# Mutating a nanobody against a DUF6318 protein

The target is the DUF6318 domain-containing protein from *Sediminihabitans luteus*.

Target sequence: MLATGGCTGGGAAQGAASPPASSAPTVSGSSEPTATTVTPTPAATPTATGTAVKPVRPADLDRTDARGAEAAATYFLELYPYVMATGDTAEWDAMTFEKTCEFCTKISDAALAYSAGGKSVTGGDVHLGAVERLSKDSLTGIYPVRVNIRQDDSTLLDSSGSTIQVLEGISSTLIVETVRDDTGWLVAAVSVDA

Starting nanobody, numbered sequentially along the chain: QVQLVESGGGLVQPGGSLRLSCAASRSISSLALVGWYRQAPGKERESVASHSFLGKINYADSVKGRFTISRDNAKNTVYLQMNSLKPEDTAVYYCTTKKSVLSRLSWGQGTQVTVSS

Computed backbone of the complex, before any changes:
Amino acid sequence: MLATGGCTGGGAAQGAASPPASSAPTVSGSSEPTATTVTPTPAATPTATGTAVKPVRPADLDRTDARGAEAAATYFLELYPYVMATGDTAEWDAMTFEKTCEFCTKISDAALAYSAGGKSVTGGDVHLGAVERLSKDSLTGIYPVRVNIRQDDSTLLDSSGSTIQVLEGISSTLIVETVRDDTGWLVAAVSVDA
Amino acid sequence: QVQLVESGGGLVQPGGSLRLSCAASRSISSLALVGWYRQAPGKERESVASHSFLGKINYADSVKGRFTISRDNAKNTVYLQMNSLKPEDTAVYYCTTKKSVLSRLSWGQGTQVTVSS
């Protein structure tokens, strides 16, 4: 799903994320107020999952060297299940170089479409294995980072909480191409290391 | 797969100028790097200039100050303005692109530039 949306054998990370949907609405609620007062109004909250916790930004994102690139790559991959579960694409989009990273934009689009459609994604936790910093490319300034990942199965739910689809998780090695500009680290591409 | 077609080569006197163009078959704004290589007879192919997706420009030392790479993303075209040409600039010039830094280069068929004294 993360790296292989729809196609497991080919450059799936290149814009091939076709995870199905997210969003959810289970209102359990408080009885509607009888209209009183200044109520702190909780927004209706979808049913939470174990993947709804936003990853903490690592301090190494402030670095400008290969260690910073590693931190950017791993943090970006850890954002994926959060983005799919919540539709909160703000950090993902801020780290995306839209013109070159088809994978990045396809994930953002899917997360927003699921959220807008009342759908939600549960599961899909990403577990990082070996991480290797590859040599910086002097012509582009890109730091490629090789990351072994294992992604748990995901479940796409409709607005009533019924299962639309189960997506099998994967184990893969990814190349995350990171680059730093004046605003911070950007991901220029994500691909499967074949 | 990107197809690249160069034009603008030709015969020119020392001190003259030429402008090479390279038309790409798909959006160059989505490519990590565009650039130019050249190969003189009997010599190895060498990088001349490159232009990254974030605007970083690199030149071979032998052409700095004389050559200028530019791009027009709307026209999917890469240019090489070559001024103050010297006989040692005689070569076949190839437009090149990379989709990502670990990709192989894509190459055009080349255009001949000849600077004759």

All structures and binding outcomes described here are computed predictions, not measurements.

## 1. What does S29N do in the nanobody's CDR1?

Prediction: S29N is predicted to be harmful. The original serine only grazes target K99 and T100, and the asparagine keeps just the faint contact with K99. So small a change at the edge of the interface does not explain the result. The starting design remains the incumbent, the best so far and the basis for the next mutant.

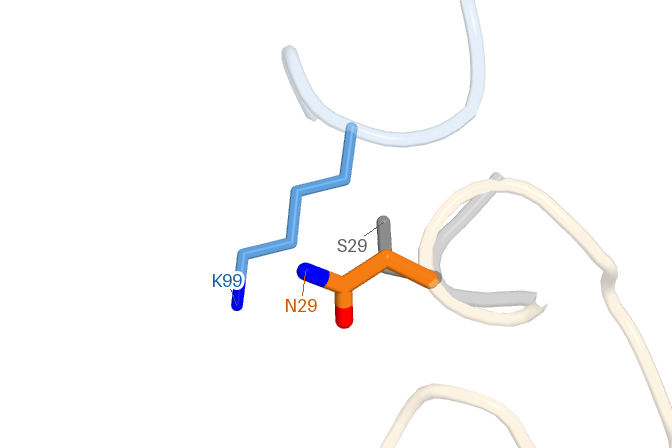
S29N beside target K99, with the old side chain in gray, the new one in orange and target residues in blue. These views use one predicted model apiece and draw its polar contacts as dashes; the discussion ignores those that don't recur across predictions.

## 2. How does S100R fare in CDR3?

Prediction: S100R is predicted to be neutral. The serine hydrogen-bonds to target E177, whereas the arginine rests against target E177 and A189 without forming a salt bridge. The backbone hydrogen bond from binder V101 to E177 also disappears. The added packing may roughly repay the lost hydrogen bonds, and the incumbent keeps its serine.

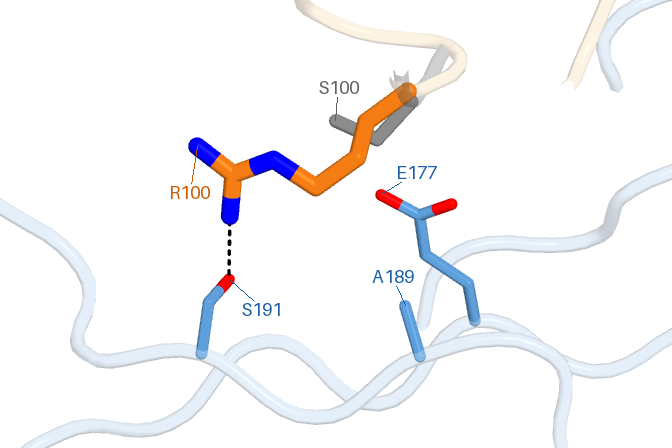
S100R with target E177, A189 and S191.

## 3. What happens with S52T in CDR2?

Prediction: The predicted effect of S52T is strongly negative. The serine sits against target T140, but the threonine mutant cannot be placed on the target with confidence. Threonine adds only a methyl group, so one possible reading is that this spot has no room for a branch near the backbone. Binder S52 stays.

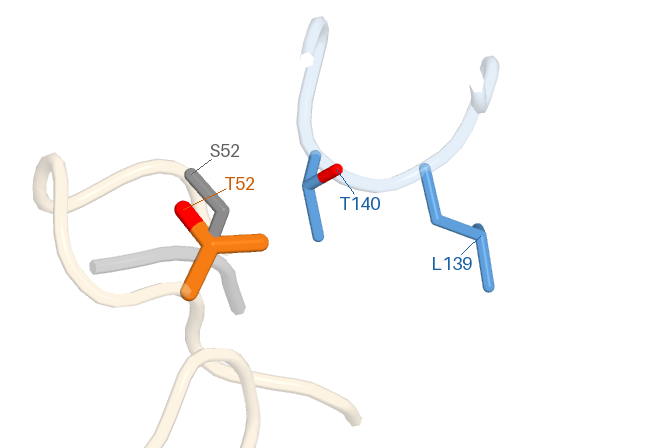
S52T near target L139 and T140.

## 4. What is the effect of L31N in CDR1?

Prediction: L31N is predicted to impair binding severely. Although the leucine makes only glancing contact with target T100, replacing it leaves no reliable model of the complex. That contact cannot account for such a loss; a hydrophobic residue here may instead help shape the binder's own loop. The mutation is dropped.

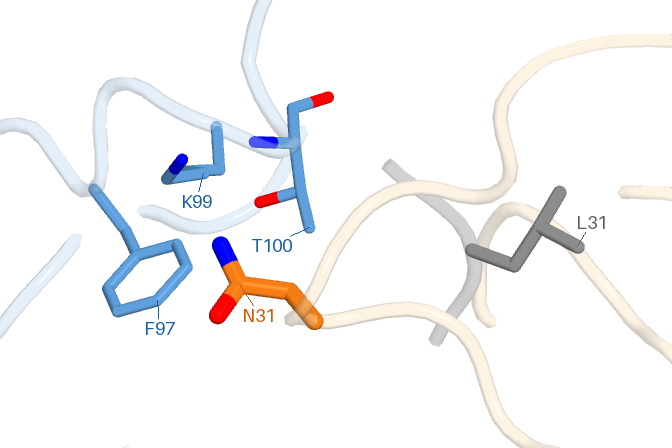
L31N laid onto the earlier design's pose, with target F97, K99 and T100.

## 5. How does N58H play out in CDR2?

Prediction: N58H is predicted to be beneficial. Both asparagine and histidine lie against L139, in a loop of the target, so the partner is unchanged. The flat histidine ring plausibly offers the leucine a broader packing surface than the small amide does. This mutant becomes the incumbent.

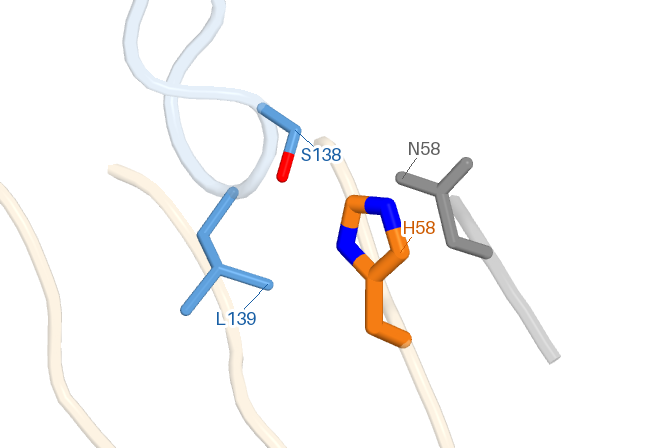
N58H beside target S138 and L139.

## 6. What follows from A32I in CDR1?

Prediction: A32I is predicted to improve binding. Alanine scarcely reaches target T140 and I142, while isoleucine packs against both and against target T100. Binder V101 also trades its contact with target T140 for one with P144. The larger aliphatic side chain probably fills space that alanine leaves open, with the target's isoleucine and threonine methyl groups as suitable neighbors. A32I joins N58H in the incumbent.

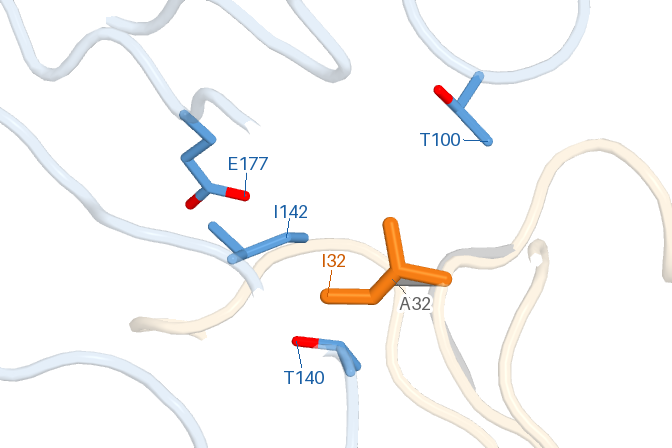
A32I among target T100, T140, I142 and E177.

## 7. What does S50N do in CDR2?

Prediction: S50N is predicted to be harmless, though it brings no gain. Asparagine settles against target L139, which the serine only brushes. Bringing a polar amide up to a hydrocarbon side chain may offer little reward, even when the contact is closer. The mutation is not carried forward.

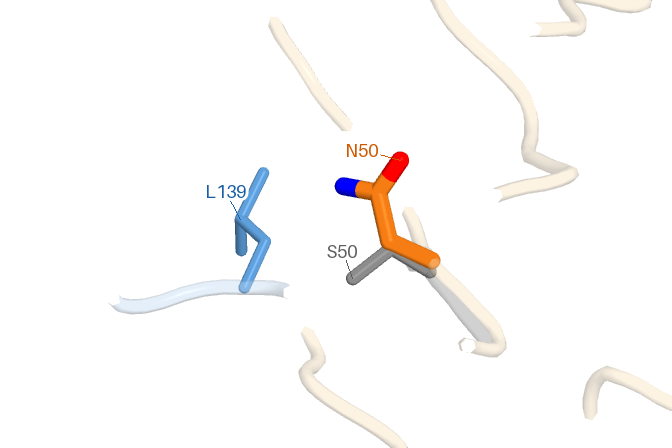
S50N next to target L139.

## 8. How does S29Q fare in CDR1?

Prediction: The predicted effect of S29Q is negligible. Glutamine lies along target K99, replacing the serine's faint contacts with K99 and T100. Lysine is flexible, and leaning on one at the rim of a site may be worth little. The extra reach might explain why glutamine is tolerated where asparagine is not, but the incumbent retains S29.

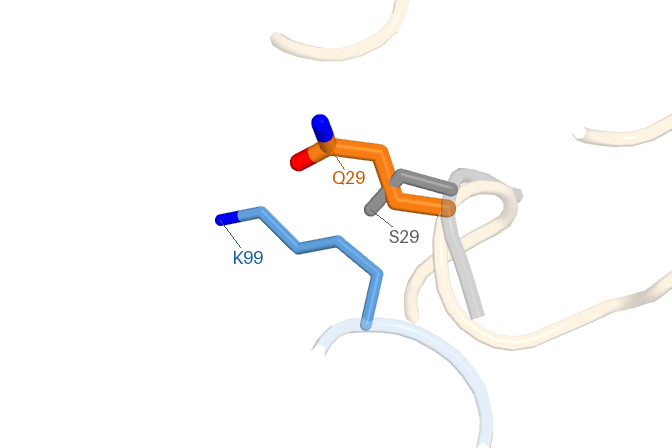
S29Q next to target K99.

## 9. What happens with S29D+L33K+F53Y across CDR1 and CDR2?

Prediction: S29D+L33K+F53Y is predicted to be highly deleterious. Two salt bridges form, from binder D29 to target K99 and from binder K33 to target D137, and K33 keeps the leucine's contacts with target L139 and T140. At binder position 53, tyrosine still meets target F97, T100 and I142 and adds T140, but gives up V179 and A188.

The changes spread. Binder L54, H58 and V101 lose target V179, L139 and P144, respectively, while binder S52 and K56 pick up L139 and binder L102 gains a backbone hydrogen bond to target E177. The new polar interactions apparently fail to offset disturbed hydrophobic packing, although no single mutation can be blamed. None is kept.

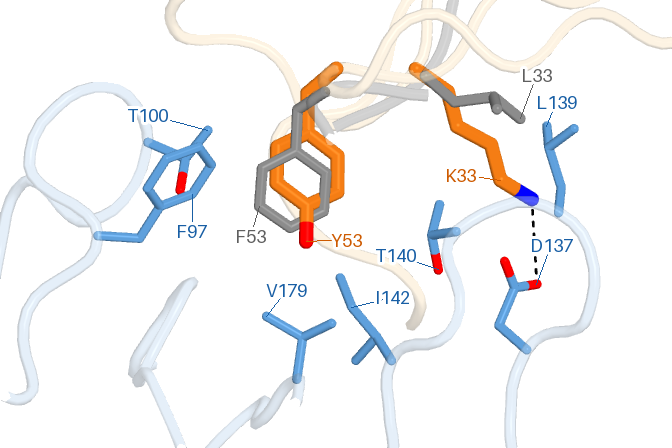
F53Y and L33K with target F97, T100, D137, L139, T140, I142 and V179.

## 10. What is the effect of S30Y in CDR1?

Prediction: S30Y is predicted to impair binding. Tyrosine presses on target K99 and T100, which the serine hardly reaches. The added contact does not explain the loss, though a bulky ring may sit poorly against this polar stretch of loop. The incumbent is unchanged.

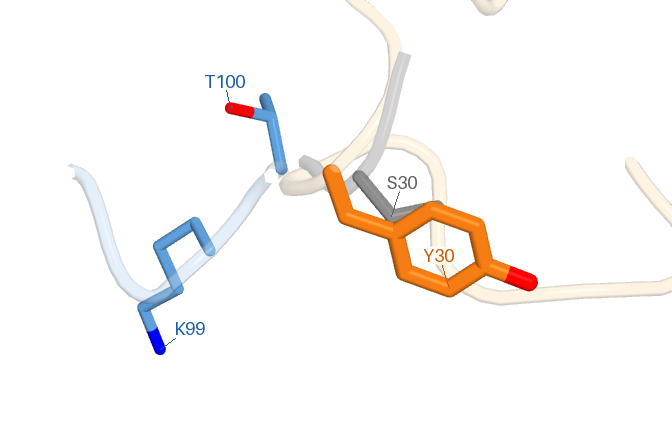
S30Y beside target K99 and T100.

## 11. How does V101D play out in CDR3?

Prediction: For V101D, the predicted effect is negative. Valine packs against target D137, I142, P144 and E177. Aspartate keeps I142 and E177, including the backbone hydrogen bond to E177, but loses P144 and brings its negative charge close to D137. Repulsion and lost nonpolar contact probably outweigh a new salt bridge between binder K98 and target D137. The valine stays.

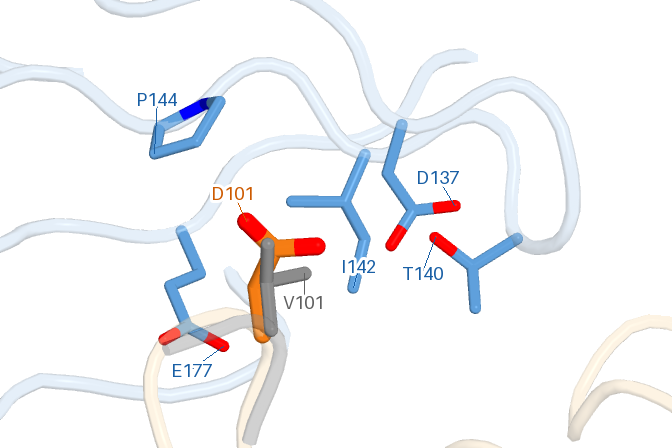
V101D among target D137, T140, I142, P144 and E177.

## 12. What follows from I32Q+L33E+V101F across CDR1 and CDR3?

Prediction: I32Q+L33E+V101F is predicted to be very harmful. In the incumbent, these aliphatic side chains cover much of the site, including target L139, T140, I142 and P144. The mutant has no dependable bound arrangement, so its contacts cannot be read. Putting polar groups at binder positions 32 and 33 while enlarging 101 may spoil both chemistry and fit, but the effects cannot be separated. All three are discarded.

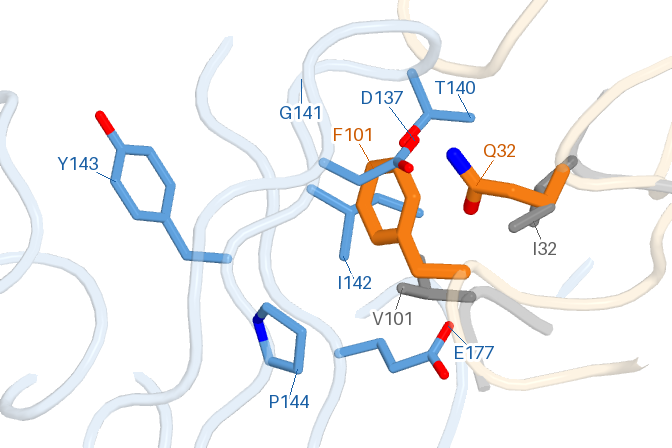
V101F and I32Q laid onto the earlier design's pose, with target residues including D137, T140, I142, P144 and E177.

## 13. What does F53W do in CDR2?

Prediction: F53W is predicted to impair binding greatly. Phenylalanine nestles among target F97, T100, I142, V179 and A188, a mostly hydrophobic patch. With tryptophan, the nanobody's placement becomes uncertain. Since tryptophan is also aromatic, the likely problem is the size or shape of its double ring. The incumbent keeps F53.

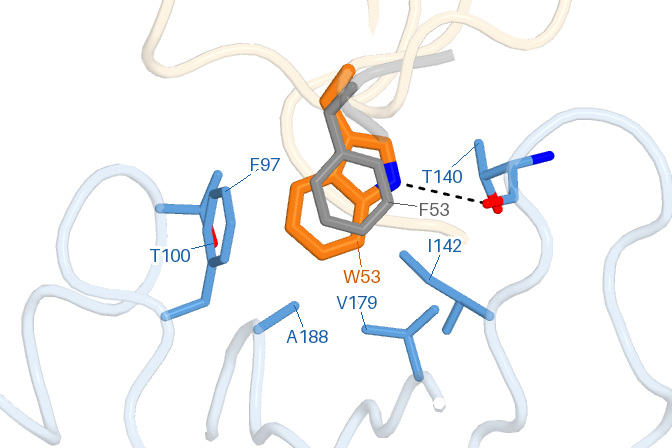
F53W with target F97, T100, T140, I142, V179 and A188.

## 14. How does I32Y fare in CDR1?

Prediction: I32Y has a strongly negative predicted effect. Tyrosine retains target T100 and I142 and reaches E177 and A188, hydrogen-bonding to E177 and to the backbone of A188. However, both this position and binder S52 lose their packing against target T140. The long ring may push the binder off that loop, a cost the new hydrogen bonds do not appear to cover. Binder I32 is retained.

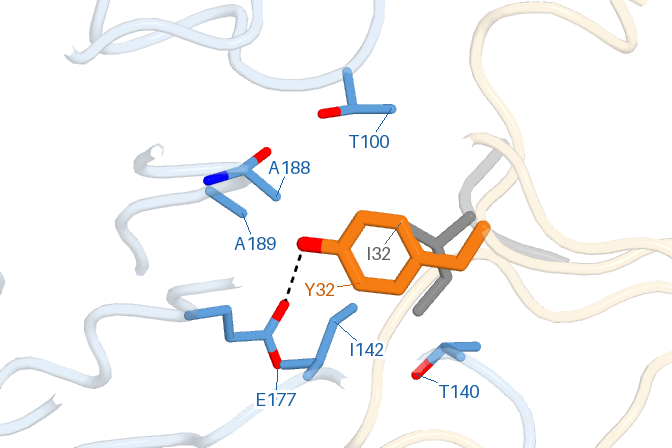
I32Y among target T100, T140, I142, E177, A188 and A189.

## 15. What happens with H58K in CDR2?

Prediction: H58K is predicted to be deleterious. Histidine rests on target L139, whereas lysine only skims it. Together with the earlier comparison to asparagine, this suggests that a compact ring covers the leucine better than either a small amide or a flexible charged chain. The histidine remains in the incumbent.

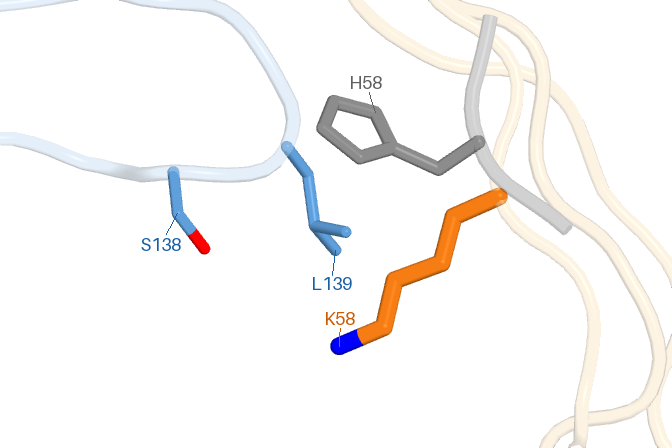
H58K beside target S138 and L139.

## 16. What is the effect of F53I in CDR2?

Prediction: F53I is predicted to be harmful. Isoleucine holds on to target F97 and I142 but loses T100, V179 and A188. Elsewhere, binder S52 gains a hydrogen bond to the backbone of target L139, and binder L54 meets target D181, without making up the difference. Isoleucine seems too short for this patch and tryptophan too large, so phenylalanine stays.

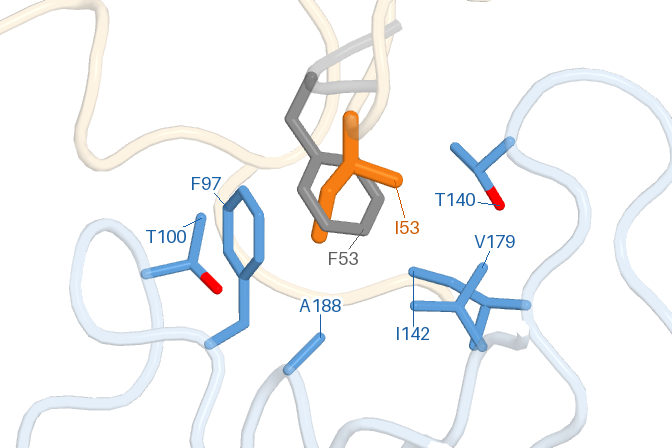
F53I with target F97, T100, T140, I142, V179 and A188.

## 17. How does L31F+L54Q+L102V play out across the three CDRs?

Prediction: L31F+L54Q+L102V is predicted to be helpful. Each new residue keeps the partners of the leucine it replaces: binder F31 grazes target T100, binder Q54 lies against target F97 and V179, and binder V102 against target I175. The contacts therefore do not explain the gain, and no one mutation can take the credit. All three enter the incumbent.

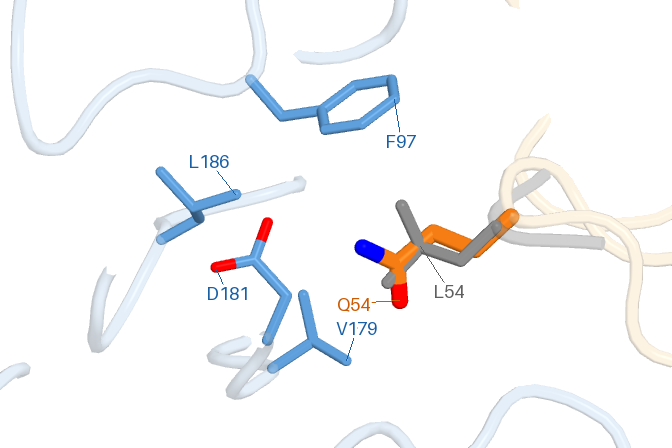
L54Q near target F97, V179, D181 and L186.

## 18. What follows from I32A in CDR1?

Prediction: I32A, a return to the starting residue, is predicted to be strongly deleterious. Alanine loses target T100 and keeps only faint contact with T140 and I142. Binder V101 also loses its backbone hydrogen bond to target E177, and binder V102 leaves target I175.

New contacts from binder S30 to target T100 and binder V101 to target T140 do not compensate, nor does a salt bridge from binder K98 to target D137. This supports the idea that isoleucine fills a gap, and suggests that it helps seat CDR3 too. The incumbent stands.

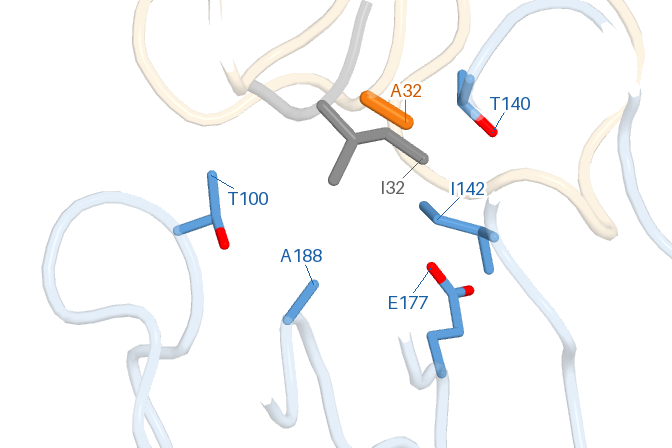
I32A among target T100, T140, I142, E177 and A188.

## Which design comes out best?

The final incumbent carries L31F+A32I+L54Q+N58H+L102V. It is predicted to bind far better than the starting nanobody, and its interface is modelled with confidence.

Final sequence: QVQLVESGGGLVQPGGSLRLSCAASRSISSFILVGWYRQAPGKERESVASHSFQGKIHYADSVKGRFTISRDNAKNTVYLQMNSLKPEDTAVYYCTTKKSVVSRLSWGQGTQVTVSS

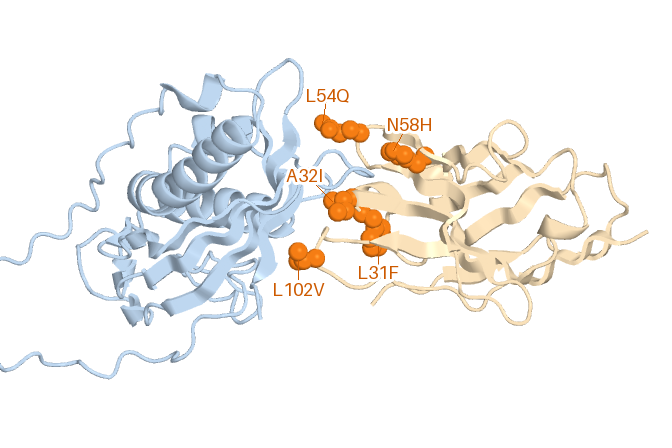
The whole final complex, with the target in pale blue, the binder in pale orange and the side chains that differ from the start as orange spheres.

## What does this target want from a binder?

The predictions favor closely fitted hydrophobic side chains around target I142. Binder position 53 does best with phenylalanine, which spans target F97, T100, I142, V179 and A188. Binder position 32 favors a medium aliphatic residue, isoleucine, against target T100, T140 and I142. At binder position 101, nonpolar valine is preferred to aspartate between target D137 and E177.

Around this core, the favored design covers the target's L139 and T140 with L33, a small S52 and the ring of H58. Binder S100 and the backbone of V101 hydrogen-bond to target E177. Binder F31, Q54 and V102 are supported only as a set.

In the binder, the predictions argue against alanine or tyrosine at 32, isoleucine or tryptophan at 53, threonine at 52, lysine at 58 and negative charge at 101. Even the periphery is sensitive, with asparagine at 29 or 31 and tyrosine at 30 all disfavored. Extra salt bridges and hydrogen bonds bring no predicted gain in mutants that also give up core packing.